# Editing a minibinder against a bacterial FlgN family protein

The binder covered a mostly helical surface of its target, a bacterial FlgN family protein. Glutamines, threonines and acidic residues made up much of this surface, with a few hydrophobic side chains among them and a short, lysine-bearing loop between the helices.

Target sequence: MQEKKMDQLIQQLETYTECWKQFNYFVNLARTKKFGSEDEGQFLETKTVIVQQLESILASIEAGTPAKDEVLGLIGNAPSLRFLGEMNDSALRNLESQWHKLYIGWHSVLGQLKVQRQHLESKTIFGSMFEKKK

Starting binder, 81 residues: SQEALLERIRTAKREVRRAAREYREAVEEAGGDDDEAVEEARDRLERAVGHYRWAIIKYKLIFVINGGEEAKRRLREVLSE

Backbone model:
Amino acid sequence: MQEKKMDQLIQQLETYTECWKQFNYFVNLARTKKFGSEDEGQFLETKTVIVQQLESILASIEAGTPAKDEVLGLIGNAPSLRFLGEMNDSALRNLESQWHKLYIGWHSVLGQLKVQRQHLESKTIFGSMFEKKK
Amino acid sequence: SQEALLERIRTAKREVRRAAREYREAVEEAGGDDDEAVEEARDRLERAVGHYRWAIIKYKLIFVINGGEEAKRRLREVLSE
């Protein structure tokens, strides 16, 4: 993978993890039951972005995890803030556990990409050092 | 537009600063635990932070993610203000 394309993927995935943080913010907001139609609209927008970016990211990383079905399942289990706010504590903790597993999964992929990027840079430097000129 | 989204980020940042100040003031004036004014101020602060985060995400998705180095630099400038 070329350095520029890898840098773009890393940046895309960093932004994607921020979307997942925003999702968790909304889960916590729903727990307070202090939300309105504006919050519902932003929650829907956040879920839409998570789903829209999913295929592009999965096509680029080829990691196999996080799984597409797990992401779509979580999104489907959180149709609205009102729905989340009416969940009992056990069901909400289970949803948060699913979120946490995916969040850690995205950060694991991001960490692997950053290591690969670092190795690519190291190979370029060593290649230059071992070239015989004169 | 890029300028419009950057200005939305600046506005959201100012709102976070105002909400944070109001939260600190409510805490200093609180008479005890579970003060309603403190909780209301905390809720406003959390909402302001959410709006700020989302404005940054939108700017990144539109202008930064596909190789906008100038857009990335401008974002760093706004975030450091």

The starting binder met the target mainly through its second helix. All structures and binding effects described here came from computational prediction, and none was measured. Each variant was made from the running best and compared with it.

## 1. R47E

Binder R47, on the second helix, formed a salt bridge with target D39 and a hydrogen bond to the backbone of target K34. With glutamate there, predicted binding was weaker, and the starting design remained the running best. The variant could not be placed reliably on the target. Glutamate cannot donate arginine's hydrogen bonds, and its charge was probably repelled by D39.

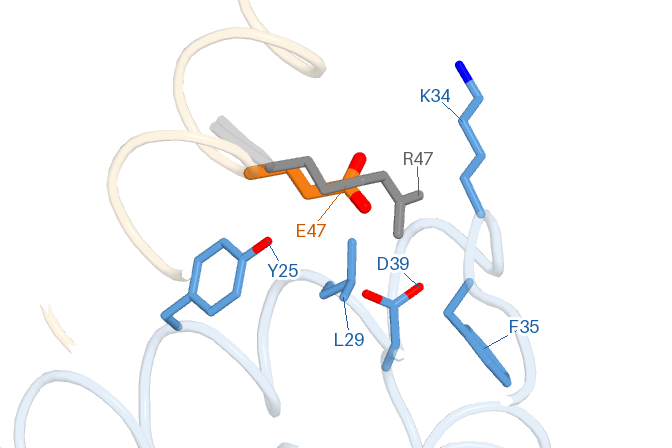
R47E near target Y25, L29, K34, F35 and D39, with the old side chain in gray, the new one in orange and target residues in blue. These views use one predicted model apiece and draw its polar contacts as dashes; the text counts only contacts that most of the models share.

## 2. A12K

A12, on the binder's first helix, had no consistent contact with the target. The lysine variant was predicted to bind better and became the running best. K12 formed a salt bridge with target E38, suggesting that a long, positive side chain could reach an acid that alanine could not. Elsewhere, binder R47 gained packing against target L29, while binder H51 gained packing against target E38 and a hydrogen bond to D39.

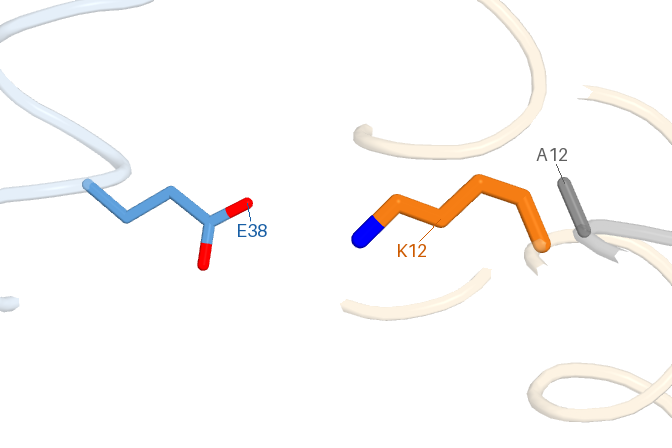
Binder edit A12K, shown with target E38.

## 3. R47M

In the running best, binder R47 lay against target L29 and hydrogen-bonded to the backbone of target K34. Methionine weakened predicted binding and was not kept. It only grazed target Y25, K34, F35 and D39. Taken with the glutamate result, this suggested that a flexible chain was not enough and that arginine's positive, hydrogen-bonding tip mattered.

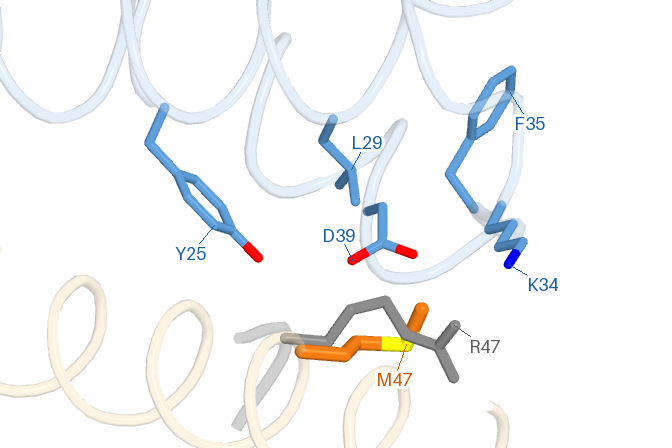
R47M among target Y25, L29, K34, F35 and D39.

## 4. L61E

L61, late in the binder's second helix, rested against target T15 and V49. Predicted binding was far weaker with glutamate, and the edit was dropped. No dependable model of the complex emerged. A likely cause was the cost of pulling a charged group out of water to face the methyl groups of threonine and valine.

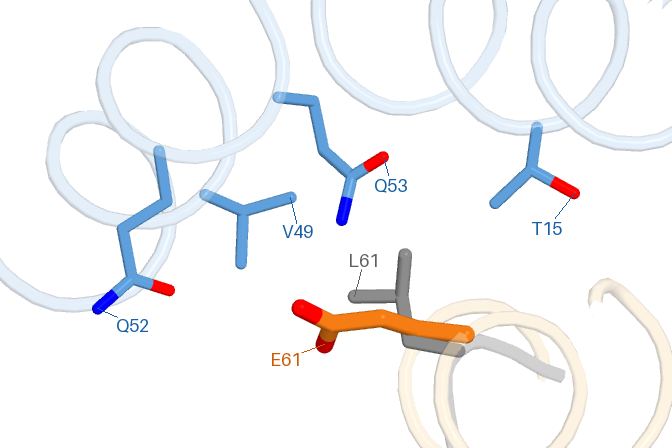
L61E with target T15, V49, Q52 and Q53.

## 5. I57W

One helical turn earlier, binder I57 packed against target E18. The tryptophan variant was predicted to bind far worse, so isoleucine stayed. The variant's position on the target was uncertain, but the bulky indole may have been too large to fit between the binder and target helices.

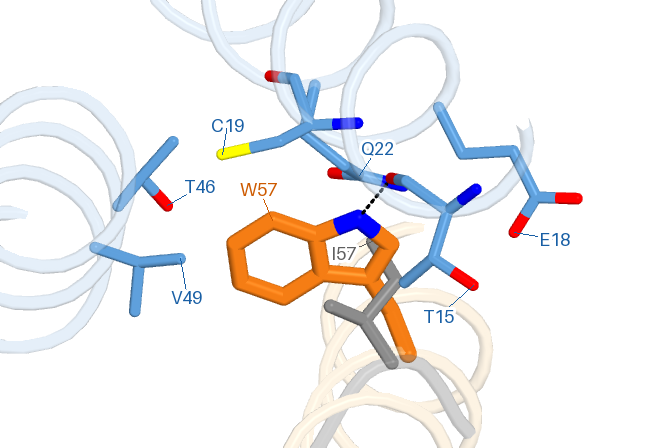
I57W amid target T15, E18, C19, Q22, T46 and V49.

## 6. H51Y

H51, midway along the binder's second helix, touched target E38 and Q42 and hydrogen-bonded to target D39. Tyrosine gave weaker predicted binding and was set aside.

Y51 kept those partners and added packing against D39 and a hydrogen bond to its backbone. However, binder R47 lost its packing against target L29, binder W54 its packing against target Q42, and binder K60 its salt bridge with target E18. The larger ring seemed to gain local contacts by shifting the rest of the helix.

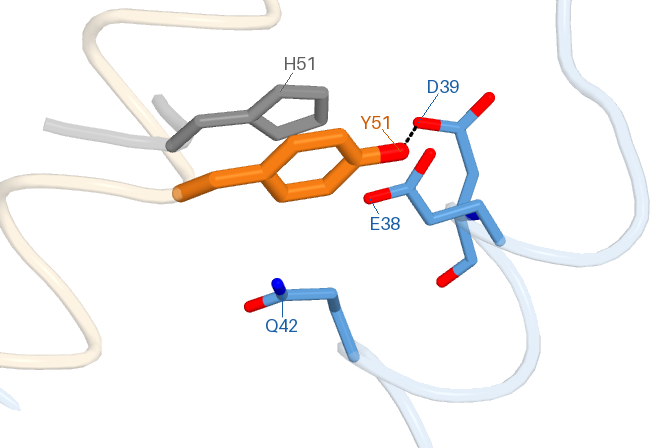
H51Y beside target E38, D39 and Q42.

## 7. I65T

Binder I65, in the loop after the second helix, leaned on target Q12. Predicted binding was about the same with threonine, and the running best stood. T65 still touched Q12, although binder R47 lost its hydrogen bond to the target K34 backbone. This end of the interface was probably exposed enough to accept a smaller, polar side chain.

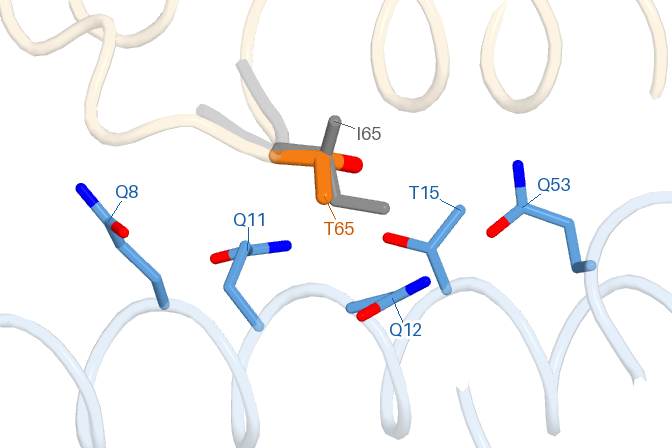
I65T with target Q8, Q11, Q12, T15 and Q53.

## 8. D43E

D43, on the binder's second helix, made a salt bridge with K34 in the target's loop. Lengthening it to glutamate made predicted binding weaker, so aspartate was retained. E43 kept the bridge and also packed against K34, but binder R47 no longer packed against target L29. The extra methylene may have disturbed the fit around the loop, even with the charge preserved.

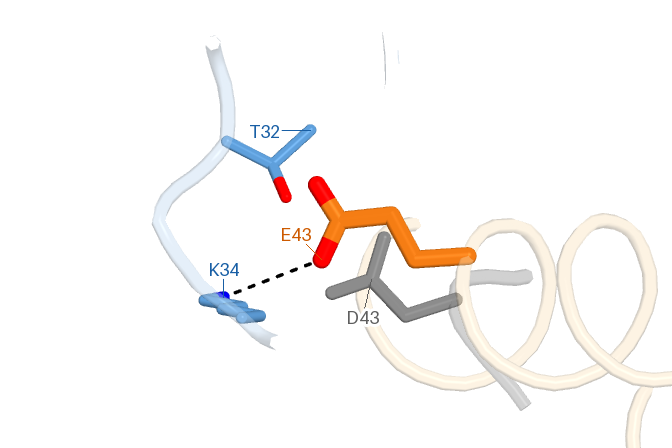
D43E next to target T32 and K34.

## 9. K58H

Binder K58, on the second helix, only brushed target E45. With histidine in its place, the binder was predicted to bind far worse, and the edit was discarded. No reliable bound arrangement was found. The faint original contact did not explain so large a loss, though a mostly neutral histidine may have given up a longer-range attraction to E45.

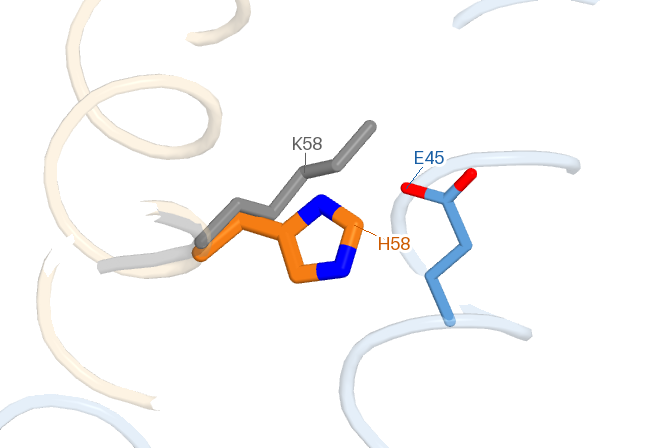
Binder edit K58H, shown with target E45.

## 10. I57L

Binder I57, which sat against target E18, was changed to its isomer leucine. Predicted binding was weaker, and the running best did not change.

L57 packed against target E18, C19 and Q22, and binder V64 gained a backbone hydrogen bond with target Q11. Meanwhile, packing was lost between binder R47 and target L29, and between binder W54 and target V49. Since leucine and tryptophan both fared worse, isoleucine's shape as well as its size appeared to help seat the helix.

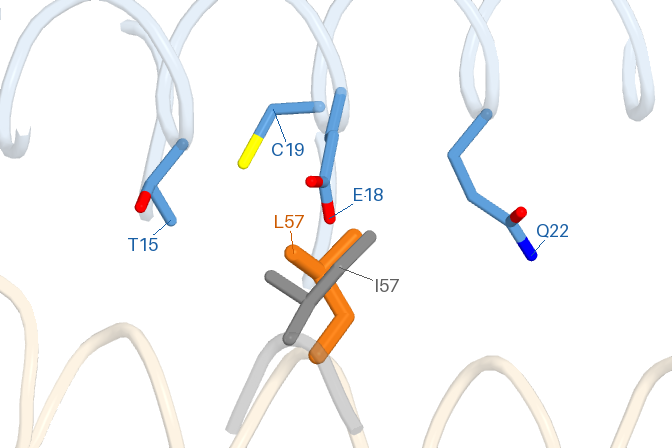
I57L near target T15, E18, C19 and Q22.

## 11. I65V

Binder loop residue I65, in contact with target Q12, was shortened to valine. This left predicted binding essentially unchanged, and the edit was not carried forward. V65 maintained the contact with Q12. As with threonine, a smaller beta-branched residue seemed sufficient here.

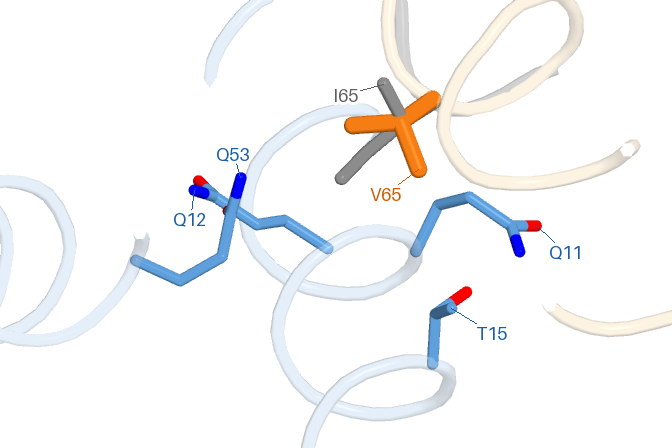
I65V with target Q11, Q12, T15 and Q53.

## 12. K58S

Serine replaced binder K58, which had only a glancing contact with target E45. Predicted binding became far weaker, and lysine was kept. The modelled complex was too uncertain to interpret. Serine and histidine differ greatly in size, but both lack lysine's reach and steady positive charge, so those properties may have mattered more than the visible contact implied.

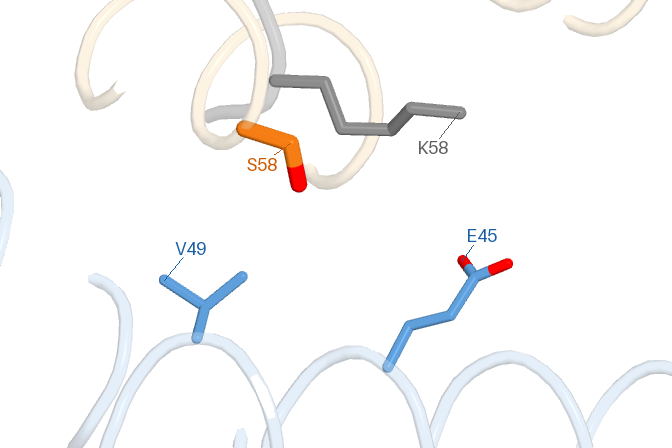
K58S alongside target E45 and V49.

## 13. R42K

Binder R42 lay on the second helix without any lasting target contact. The lysine variant was predicted to bind about as well as the running best and was not adopted. Binder K42 found no steady partner either, and binder R47 lost its hydrogen bond to the target K34 backbone. Exchanging one positive residue for another away from the interface presumably changed little that mattered.

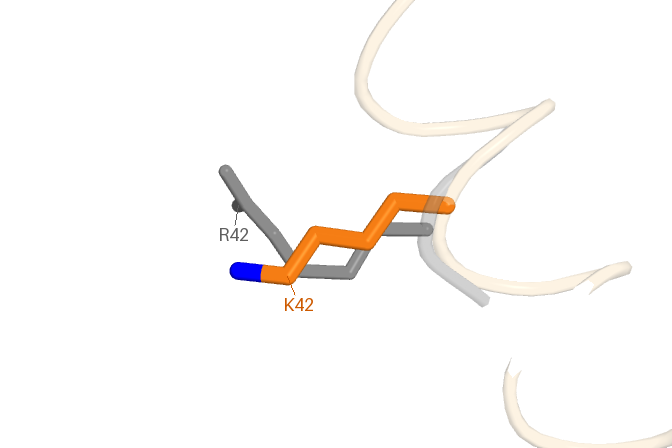
Binder edit R42K, with no target residue close enough to be drawn.

## 14. K60L

K60, on the binder's second helix, formed a salt bridge with target E18. The leucine variant was predicted to bind worse and was left behind. Its placement was too doubtful to assign new contacts. Removing the charge probably deprived E18 of a partner that a hydrophobic side chain could not replace.

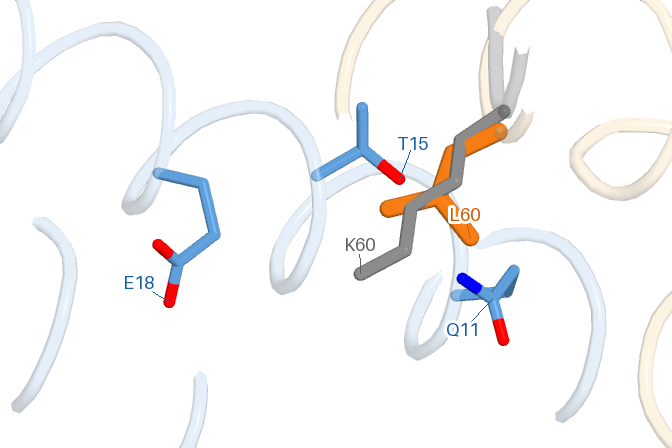
K60L near target Q11, T15 and E18.

## 15. K60H

The same binder lysine, paired with target E18, was next changed to histidine. Weaker predicted binding followed, so K60 remained. This variant also lacked a well-defined position on the target. Histidine is polar but shorter and mostly uncharged at neutral pH, so both edits here pointed to a need for a positive charge that could reach E18.

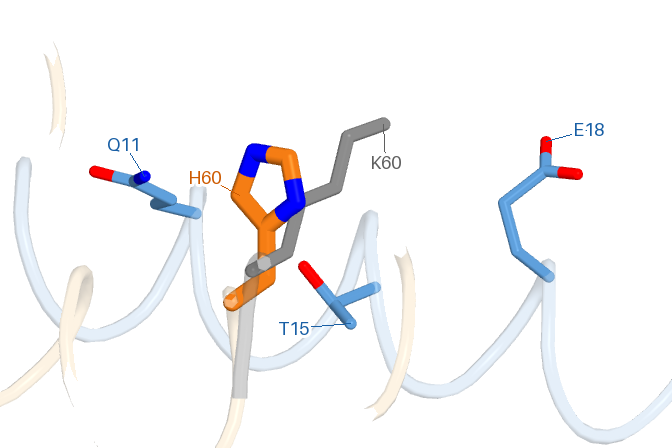
K60H near target Q11, T15 and E18.

## 16. K12Y

Binder K12, carried since variant 2, reached from the first helix to form a salt bridge with target E38. Tyrosine made no appreciable difference to predicted binding, and the running best kept lysine. Y12 hydrogen-bonded to E38 instead. The advantage over alanine therefore seemed to lie in reaching E38 with a hydrogen-bond donor, charged or not.

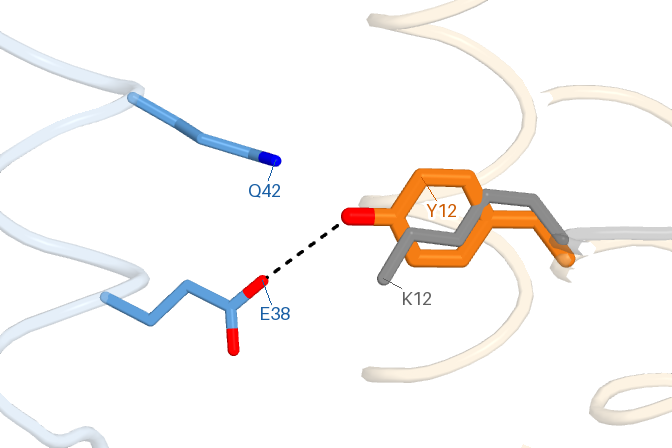
K12Y with target E38 and Q42.

## 17. E46Y

Binder E46, on the second helix, made only marginal contact with target Y25. With tyrosine, predicted binding was far stronger, and this variant became the running best.

Binder Y46 packed against target Y25, N28 and L29 and made a backbone hydrogen bond with Y25, while binder R47 lost its hydrogen bond to the target K34 backbone. The aromatic ring probably covered a partly hydrophobic patch that had offered little to glutamate, outweighing the lost bond.

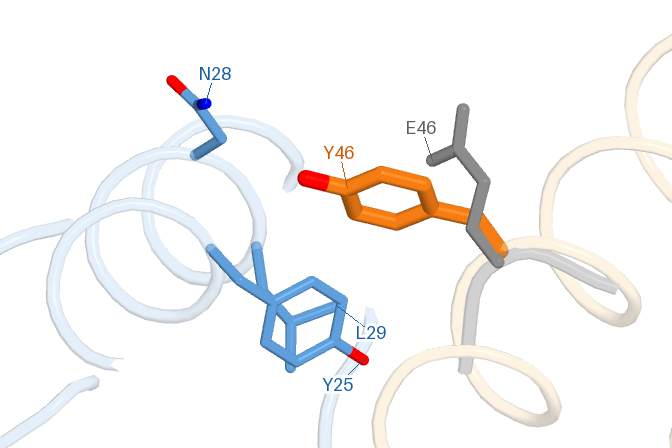
E46Y beside target Y25, N28 and L29.

## The final design

The best design overall was A12K+E46Y, which was predicted to bind far better than the starting binder and had a confidently modelled interface.

Final sequence: SQEALLERIRTKKREVRRAAREYREAVEEAGGDDDEAVEEARDRLYRAVGHYRWAIIKYKLIFVINGGEEAKRRLREVLSE

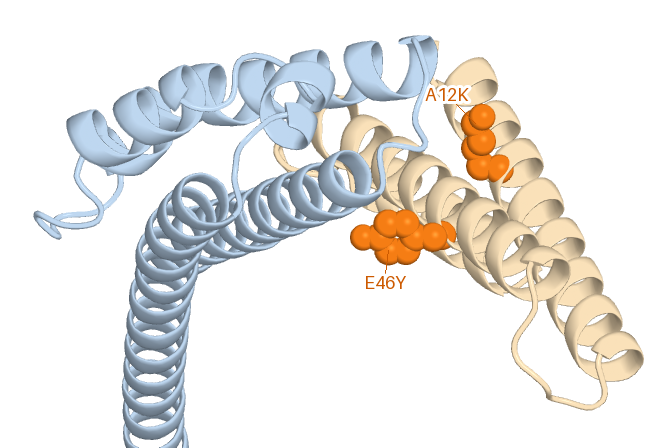
The whole final complex, with the target in pale blue, the binder in pale orange and the side chains changed by A12K+E46Y as orange spheres.

## What this target wants from a binder

The predictions favored a helix that laid aromatic and aliphatic side chains along the target. Tyrosine at binder position 46, against target Y25, N28 and L29, brought the largest gain. Isoleucine was preferred at binder position 57, against target E18, and hydrophobic leucine at position 61, against target T15 and V49. Binder W54 lay centrally against target Q22, Q42, E45, T46 and V49, and binder G50 made a backbone hydrogen bond with target Q22, but neither was edited, so their importance rested on the models alone.

Around this core, the predictions favored complementary charges: binder D43 with target K34, binder R47 with target D39, binder K58 with target E45 and binder K60 with target E18, all salt bridges in the final model. Histidine suited binder position 51, near target D39 and Q42. Binder position 12 benefited from a long donor to target E38, with lysine and tyrosine serving about equally. Binder position 65 accepted valine or threonine, and position 42 accepted lysine.

The changes to avoid in the binder were an acid at 47 or 61, loss of the positive side chain at 47, 58 or 60, and great bulk at 57. Even the modest edits D43E, H51Y and I57L weakened predicted binding. Each added contacts locally while losing others elsewhere, which suggested that a side chain had to be judged by the fit of the whole helix.